Student: The target is a leucine-rich repeat domain-containing protein from Skeletonema marinoi.

Target sequence: MIAAEYFTYTGRDDDIIPHDVTRVRVHKSVKVIPRRAFYGRRNIKEVVCDVGVETIEEEAFFGCISLRRLIMPGVKVVSDGAFCGCKALRYVECGELEIIGRSAFGGCKSLRSIDLPSAQIVKLFAFDWCEALANTKHSIAAY

Starting minibinder: MKRMTIYQKDENGEFQELLIINWKKPIIILIYKPDKNGEPKEIIEFIIDKNIKSVSEEKDGVDMKIEVE

Modelled complex:
């Protein structure tokens, strides 16, 4: 049996991420996953970050509606909306996470609890920011 | 690890469990809503530590509650 292949993200090929990618491995050379790097990628089911990945920028995985498994053992910062709309997300490893931006896990309706042993700052919206964003020009359906 | 539960009022005015956070170190919870220009404005700060605020706060339409175990 052939094991499922990972798309390896290296940060050098930001215009050519195949739309049918289902599994992403973030290479050790990447310290920062940039803003909207995987914005609206409906088919991604799993993301595995090397321990060297430290930051996930604003909306990097916004609207990854099929993402269910997220491994980011070295990530210290997730920025605003980073996993907003990841409604299938239910497994997260993030033991080094210190700063959680506004709605970073907003709309993660399958995520009941999260272990944040290193967290220092958690930012929340008083309303459903993901729904507000979906009703503006940032709707996942518009991409 | 210690546990806190974040609640938010739904459209019917009932607090619903939003998220359980298992935490270890003192943690600052910052709550935001948009100002008149649509920009996020911090409106409430909770410091979850030895001096825990385990209360619902209704300020400028913010209907969130944090319970700390």
């Amino acid at each position: 049996m052939i094991a499922a292949e990972y798309f390896t993200y290296t940060g050098r090929d930001d215009d050519i991420i195949p739309h049918d990618v289902t599994r992403v491995r973030v290479h050790k050379s990447v310290k920062v996953i940039p803003r909207r790097a995987f914005y609206g990628r409906r088919n991604i089911k799993e993301v595995v970050c090397d321990v060297g990945v430290e930051t996930i920028e604003e909306e990097a995985f916004f609207g990854c509606i099929s993402l269910r498994r997220l491994i980011m053992p070295g990530v210290k910062v997730v920025s605003d909306g980073a996993f907003c709309g990841c409604k299938a997300l239910r497994y997260v490893e993030c033991g080094e996470l210190e700063i959680i931006g506004r709605s970073a896990f907003g709309g993660c309706k399958s995520l009941r609890s999260i272990d944040l042993p290193s967290a220092q700052i958690v930012k929340l919206f008083a309303f459903d920011w993901c729904e507000a964003l979906a009703n503006t020009k940032h709707s996942i359906a518009a991409y | 690890m210690k546990r806190m539960t974040i609640y938010q009022k739904d459209e019917n005015g009932e607090f619903q469990e939003l998220l359980i956070i298992n935490w270890k170190k003192p943690i600052i919870i910052l709550i935001y809503k948009p100002d008149k220009n649509g920009e996020p404005k911090e409106i409430i700060e909770f410091i979850i530590d030895k001096n825990i605020k385990s209360v619902s706060e209704e300020k400028d339409g913010v209907d969130m509650k944090i319970e700390v175990e």

Tutor: All structures and effects on binding here are computed predictions, not measurements.

Student: What happens with R3K, I52T and S54I in the binder?

Tutor: This mutant is predicted to bind more tightly than the starting design, and it becomes the running best. Binder position 3 lies in strand 1, 52 in a loop and 54 in strand 5, and none has a lasting contact with the target before or after. Elsewhere, binder L19 loses contact with target S113 and I114. The contacts don't explain the gain.

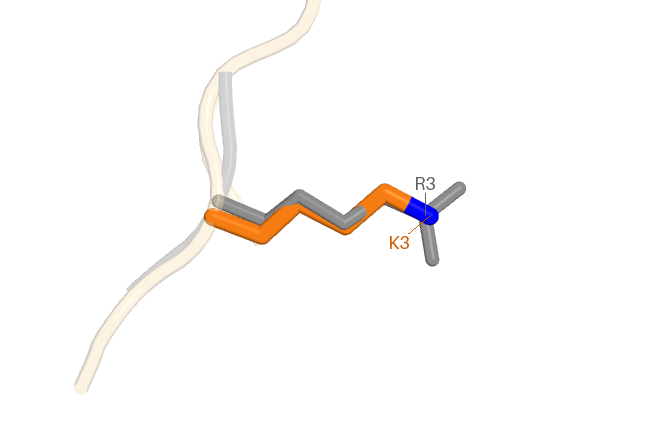
The binder's R3K site, with no target residue near enough to draw; close-ups show the old side chain in gray, the new one in orange and target residues in blue. Each close-up shows one of several predicted models, with close polar atoms joined by dashes; the text follows the consensus of the predictions, so the two can differ.

Student: With those carried forward, what about M1K, I20K and K24F?

Tutor: Together they are predicted to be very harmful. Binder M1 rests against target D115 and P117, and lysine gives that up. In strand 2, binder I20 lies against target R112 and S113 and forms backbone hydrogen bonds with R112 and I114. K20 lets go of R112, perhaps because the positive charges repel. In the following loop, binder F24 touches target P117 as the lysine did. The losses point to positions 1 and 20, without separating them.

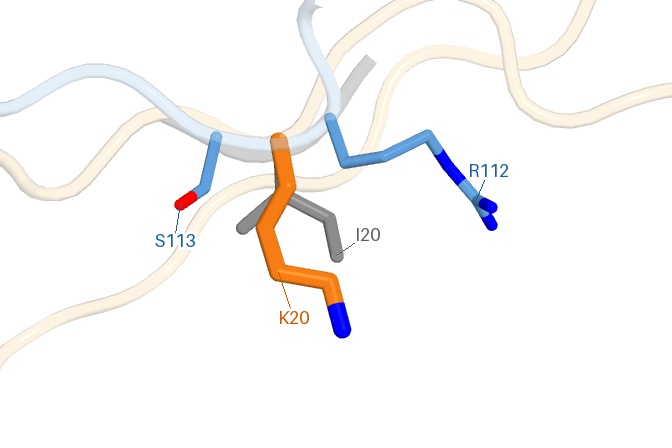
Binder mutation I20K beside target R112 and S113.

Student: How does the mutant with K24W, Y32H and P34V fare?

Tutor: It is predicted to bind much more weakly. Binder Y32, in strand 3, fits against target R102, K123 and F125. The smaller histidine keeps the backbone bonds but packs only against R102. Binder V34 trades target W129 for F125, F127 and a backbone bond to A126, while binder W24 spreads over target D115, L116 and P117 as M1 loses its hold there. These new contacts apparently cannot make up for what is lost.

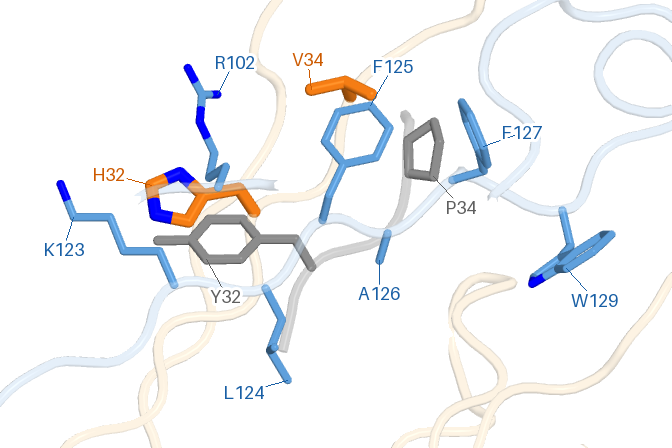
Binder mutations Y32H and P34V, with target residues including R102, K123, F125 and W129.

Student: And L30K with P34L?

Tutor: That pair is predicted to be harmful. Binder L30, also in strand 3, sits against target I121 and K123. Lysine keeps the backbone pairing and I121 but loses K123, a neighbour of like charge. Binder L34 meets target F125 instead of W129, and binder I31 slips off target L124. Either mutation could be responsible.

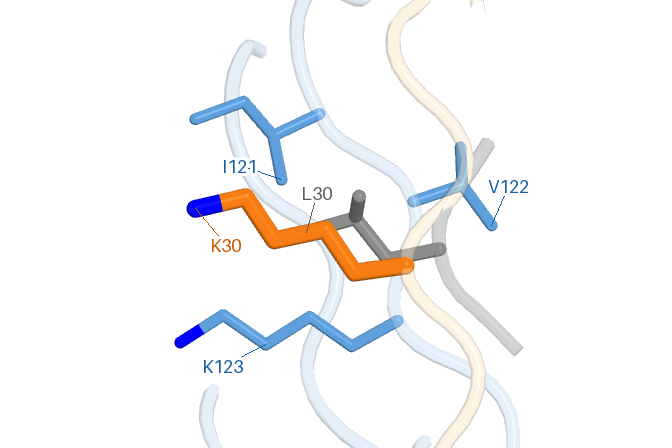
Binder mutation L30K next to target I121, V122 and K123.

Student: What do N22F and Y32M do?

Tutor: They are predicted to weaken binding greatly. Binder N22, in strand 2, hydrogen-bonds to target D115. Phenylalanine can lie against that aspartate, but its ring has no polar group to bond with it. Binder M32 retains target R102 and F125 while losing K123 and the backbone bond to A126. The whole binder also shifts, so the cost may extend beyond these sites.

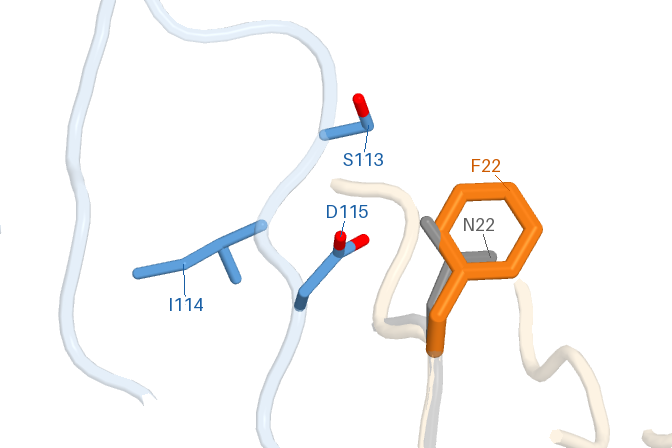
Binder mutation N22F with target S113, I114 and D115.

Student: Suppose the mutations are L30G, I31V and P34L.

Tutor: This mutant is predicted to bind far more weakly than the running best. All three sit in binder strand 3. Glycine leaves no side chain to cover target I121 and K123. Binder I31 reaches target L124 and A126, whereas the shorter valine only grazes L124, and binder L34 meets target Y143 in place of W129. The binder moves, and its Y32 loses the backbone bonds to target L124 and A126. Side-chain packing may be what keeps this strand aligned for pairing.

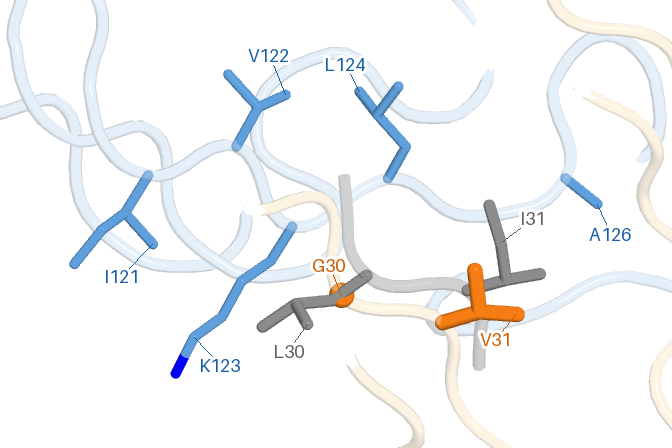
Binder mutations L30G and I31V along target I121 to L124 and A126.

Student: What about L30I and N37D?

Tutor: The combination is predicted to be harmful. Binder I30 keeps target I121 and the backbone bonds but misses K123, and neighbouring I31 loses target L124. Isoleucine branches closer to the backbone than leucine, which may fit less well here. Binder position 37 is in a loop and makes no stable target contact either way, so position 30 is the likelier cause, though it isn't isolated.

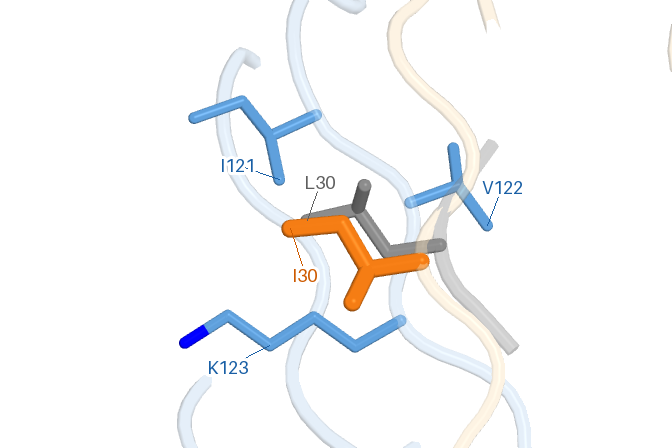
Binder mutation L30I facing target I121, V122 and K123.

Student: How do N22M and L30Y turn out?

Tutor: They are predicted to be very harmful. The mutant cannot be placed reliably on the target, so its contacts are unknown. Methionine lacks the amide that binder N22 offers target D115, and tyrosine puts a larger, more polar group where binder L30 met target I121 and K123. Either could matter.

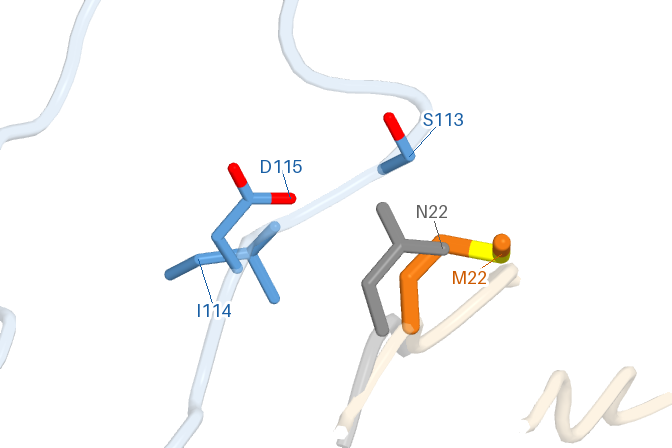
Binder mutation N22M laid onto the running best's pose, near target S113, I114 and D115.

Student: What comes of E17D, K25E and V62T?

Tutor: Much weaker binding is predicted, again without a trustworthy arrangement of the complex. In the running best, binder E17 in strand 2 forms a salt bridge with target R112, binder loop residue K25 brushes target P117 and A119, and binder V62 in strand 6 touches target A126. The mutations shorten the acid, reverse a charge and put a hydroxyl at a nonpolar contact. Their separate effects can't be told apart.

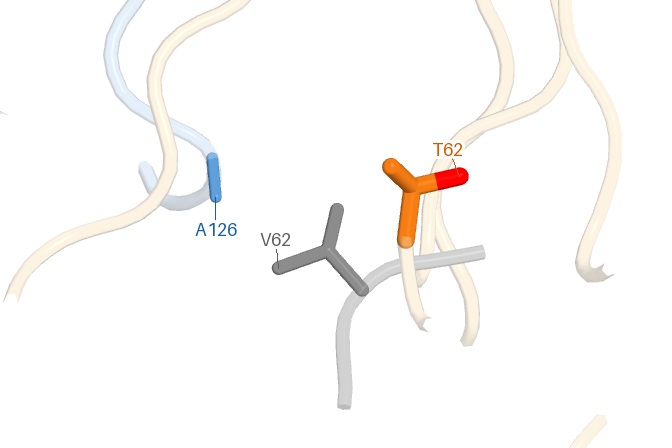
Binder mutation V62T superimposed on the running best's pose, beside target A126.

Student: And N37D together with E42P?

Tutor: This pair is predicted to be helpful, and it joins R3K, I52T and S54I in the running best. Neither binder position 37 nor position 42, in strand 4, holds on to the target before or after. Proline restricts the backbone and might favor a suitable shape, but the contacts offer no explanation. Binder L30 even loses target K123, and binder P34 loses target W129, so those contacts seem dispensable and may not explain the earlier setbacks.

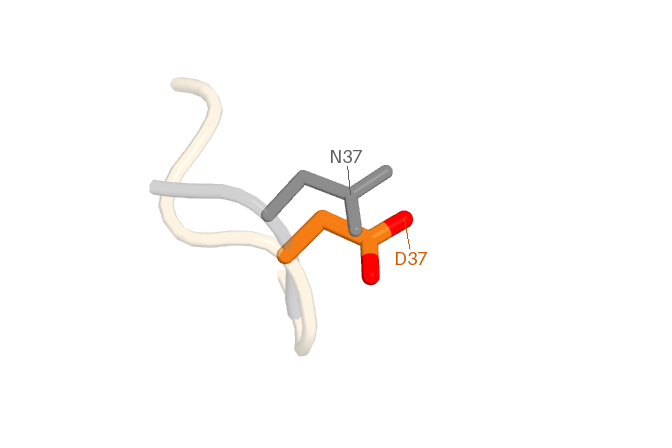
Binder mutation N37D, with no target residue close enough to show.

Student: On that background, what do I21Q, I31V and Y32R do?

Tutor: The mutant is predicted to bind far more weakly. No dependable pose emerges, leaving only the old contacts to reason from. Binder I21, in strand 2, nestles against target L116 and V122, a nonpolar patch that probably suits glutamine poorly. Valine shortens binder I31, which covered target L124 and A126. Arginine at 32 replaces the ring with a positive charge near target R102 and K123, where repulsion is plausible.

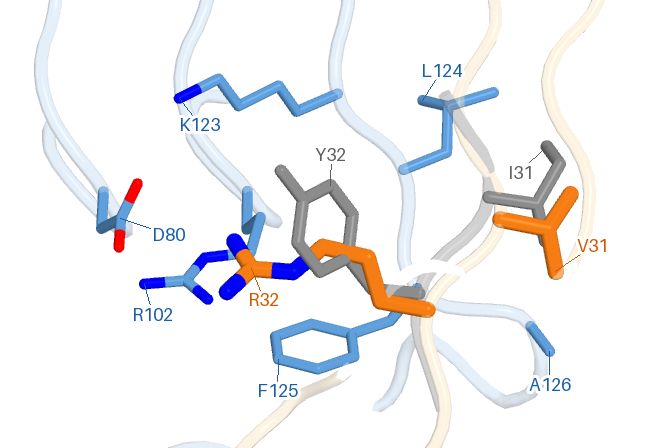
Binder mutations Y32R and I31V laid onto the running best's pose, with target residues including R102, K123, L124 and F125.

Student: What is the effect of Q8F and K24V?

Tutor: They are predicted to be harmless, with no real gain, so the running best stays. Binder Q8, in strand 1, hydrogen-bonds to the backbone of target A126, while phenylalanine merely skims A126 and F127. Binder V24 still leans on target P117, and binder I27 picks up target V122. Neither the glutamine's bond nor the lysine's charge appears essential.

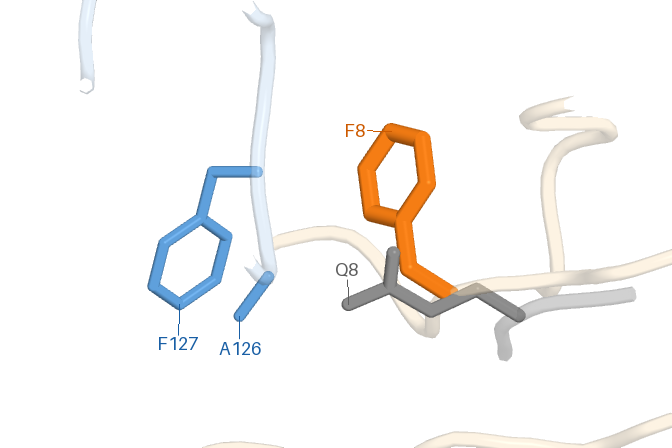
Binder mutation Q8F near target A126 and F127.

Student: How about M1F, Y32W and K33Y?

Tutor: These are predicted to do a great deal of harm. Binder F1 keeps the methionine's contacts with target D115 and P117, and binder position 33 has no settled contact either way. W32 still touches target R102 and K123 but loses F125 and the backbone bonds to L124 and A126, which suggests that the larger ring disturbs strand pairing. Farther away, the salt bridge from binder E17 to target R112 also disappears.

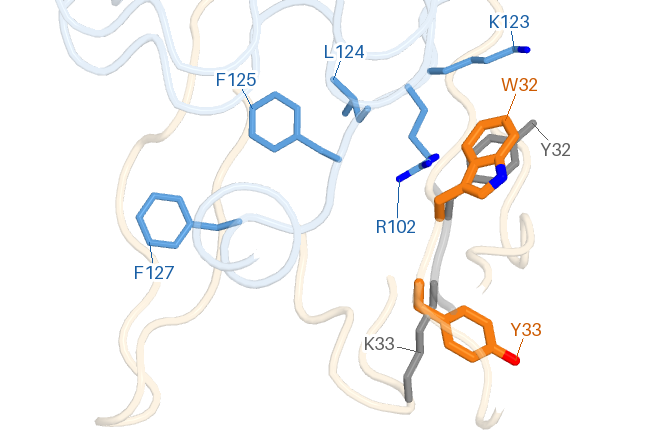
Binder mutations Y32W and K33Y among target R102, K123, L124, F125 and F127.

Student: What happens with E11K and W23F?

Tutor: Predicted binding is essentially unchanged, and neither is kept. Binder position 11 is in a loop with no persistent target contact, and either ring at position 23, in strand 2, only brushes target L116. Such marginal roles may be why a charge reversal and a smaller ring are tolerated.

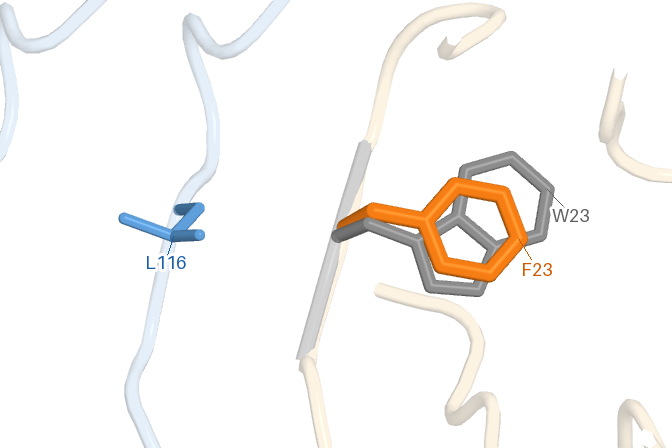
Binder mutation W23F beside target L116.

Student: And the mutant carrying K25Q, I28T and V62M?

Tutor: It is predicted to bind more weakly. Binder Q25 gains a hydrogen bond to the backbone of target S118, and T28, in strand 3, preserves the backbone pairing with target Q120 and V122. Binder M62, however, loses the valine's contacts with target A126 and F127, and binder I20 and I21 lose their packing against target R112 and V122, respectively. The lost packing may outweigh the new bond.

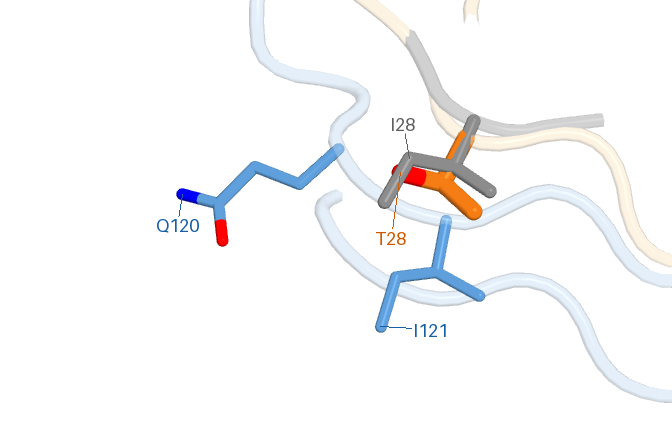
Binder mutation I28T with target Q120 and I121.

Student: What do E17Q and I28V change?

Tutor: The pair is predicted to be harmless but no improvement, so the running best stands. Neutral Q17 gives up the salt bridge and hardly reaches target R112, suggesting that this charge pair adds little. Binder V28 keeps the bonds to target Q120 and V122, as one might expect of bonds made by the backbone.

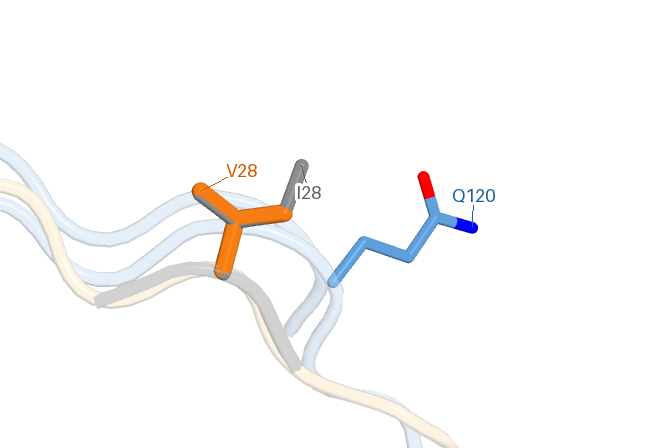
Binder mutation I28V next to target Q120.

Student: What if E17Q comes with I6V and I27M?

Tutor: That set is predicted to be harmful. Shortening binder I6, in strand 1, leaves it only glancing off target L124. In strand 3, binder M27 adds target Q120 to the contact with A119, but binder I21 and I29 both lose target V122, with I29 moving to L124. Since E17Q is tolerated alongside I28V, the likelier cause is nonpolar packing disturbed by I6V, I27M or both.

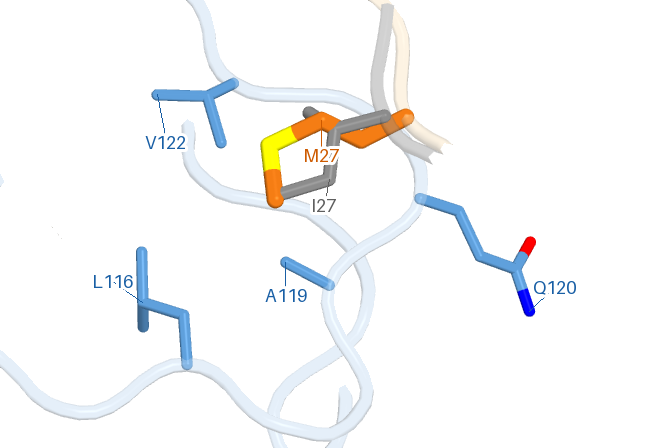
Binder mutation I27M amid target L116, A119, Q120 and V122.

Student: How does I28V fare with L30F?

Tutor: This mutant is predicted to bind about as tightly as the running best, and it isn't carried forward. Backbone pairing survives at both positions, and binder F30 lies against target I121 and K123, which the leucine no longer does in the running best. An aromatic ring can apparently fit here, so size alone is unlikely to explain the result with N22M and L30Y.

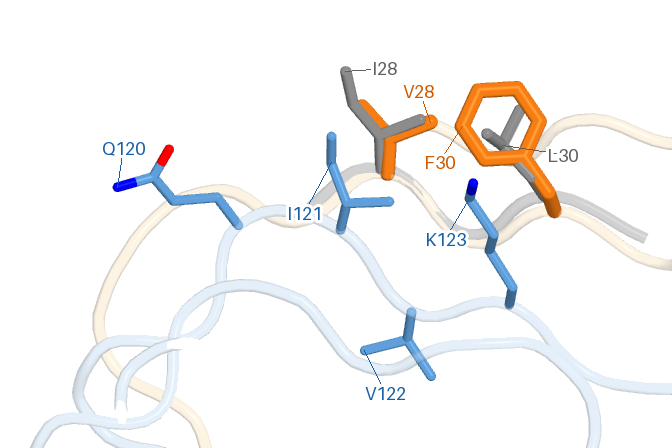
Binder mutations L30F and I28V along target Q120 to K123.

Student: What about Q8A, E17I and I20T?

Tutor: Far weaker binding is predicted. Binder A8 cannot make the glutamine's bond to target A126, and I17 loses the salt bridge to target R112. Binder T20 keeps target S113 and I114 but loses both packing and backbone bonding with R112, just as K20 did. Other mutants tolerate losing the bonds from positions 8 and 17, so suspicion falls on I20T, although the losses may add up.

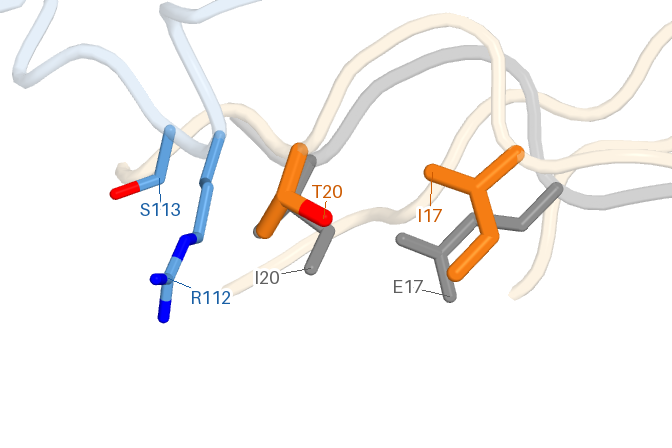
Binder mutations I20T and E17I beside target R112 and S113.

Student: Which design is best overall?

Tutor: The one carrying R3K, I52T, S54I, N37D and E42P. It is predicted to bind much more tightly than the start, with a confidently modelled interface. None of these residues makes steady contact with the target, so any benefit is presumably indirect.

Its sequence: MKKMTIYQKDENGEFQELLIINWKKPIIILIYKPDKDGEPKPIIEFIIDKNTKIVSEEKDGVDMKIEVE

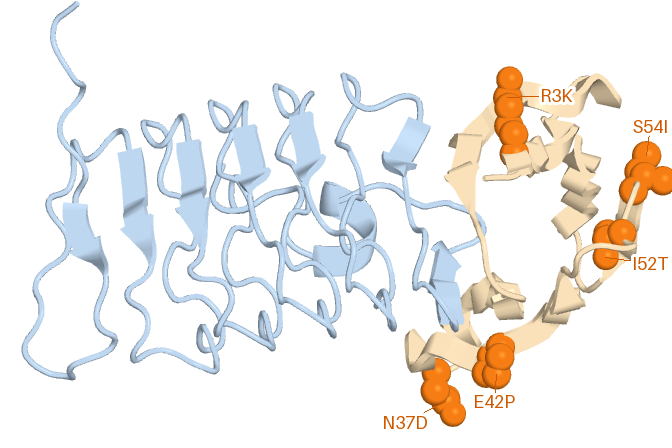
The whole final complex, with the target in pale blue, the binder in pale orange and side chains that differ from the start as orange spheres.

Student: So what does this target want from a binder?

Tutor: The predictions favor backbone pairing along two binder strands. Positions 20 and 22 bond to target R112, I114 and L116, while positions 28, 30 and 32 bond to target Q120, V122, L124 and A126.

On that frame, they favor isoleucine at 20 against target R112 and S113, asparagine at 22 to bond with target D115, and tyrosine at 32 against target R102, K123 and F125. Every mutant altering one of these is predicted to bind much more weakly, though each carries other mutations too. They also favor nonpolar side chains at binder positions 6, 21, 27, 29, 31 and 62, covering target L116, A119, V122, L124, A126 and F127, with leucine or phenylalanine at 30. Binder positions 8, 11, 17, 23, 24 and 28 accept some change.

The predictions argue against positive charges facing target R102, R112 or K123, against trimming the binder's nonpolar contact residues or making them polar, and against extra bulk that costs backbone pairing. They favor preserving this interface and looking for gains at positions outside it.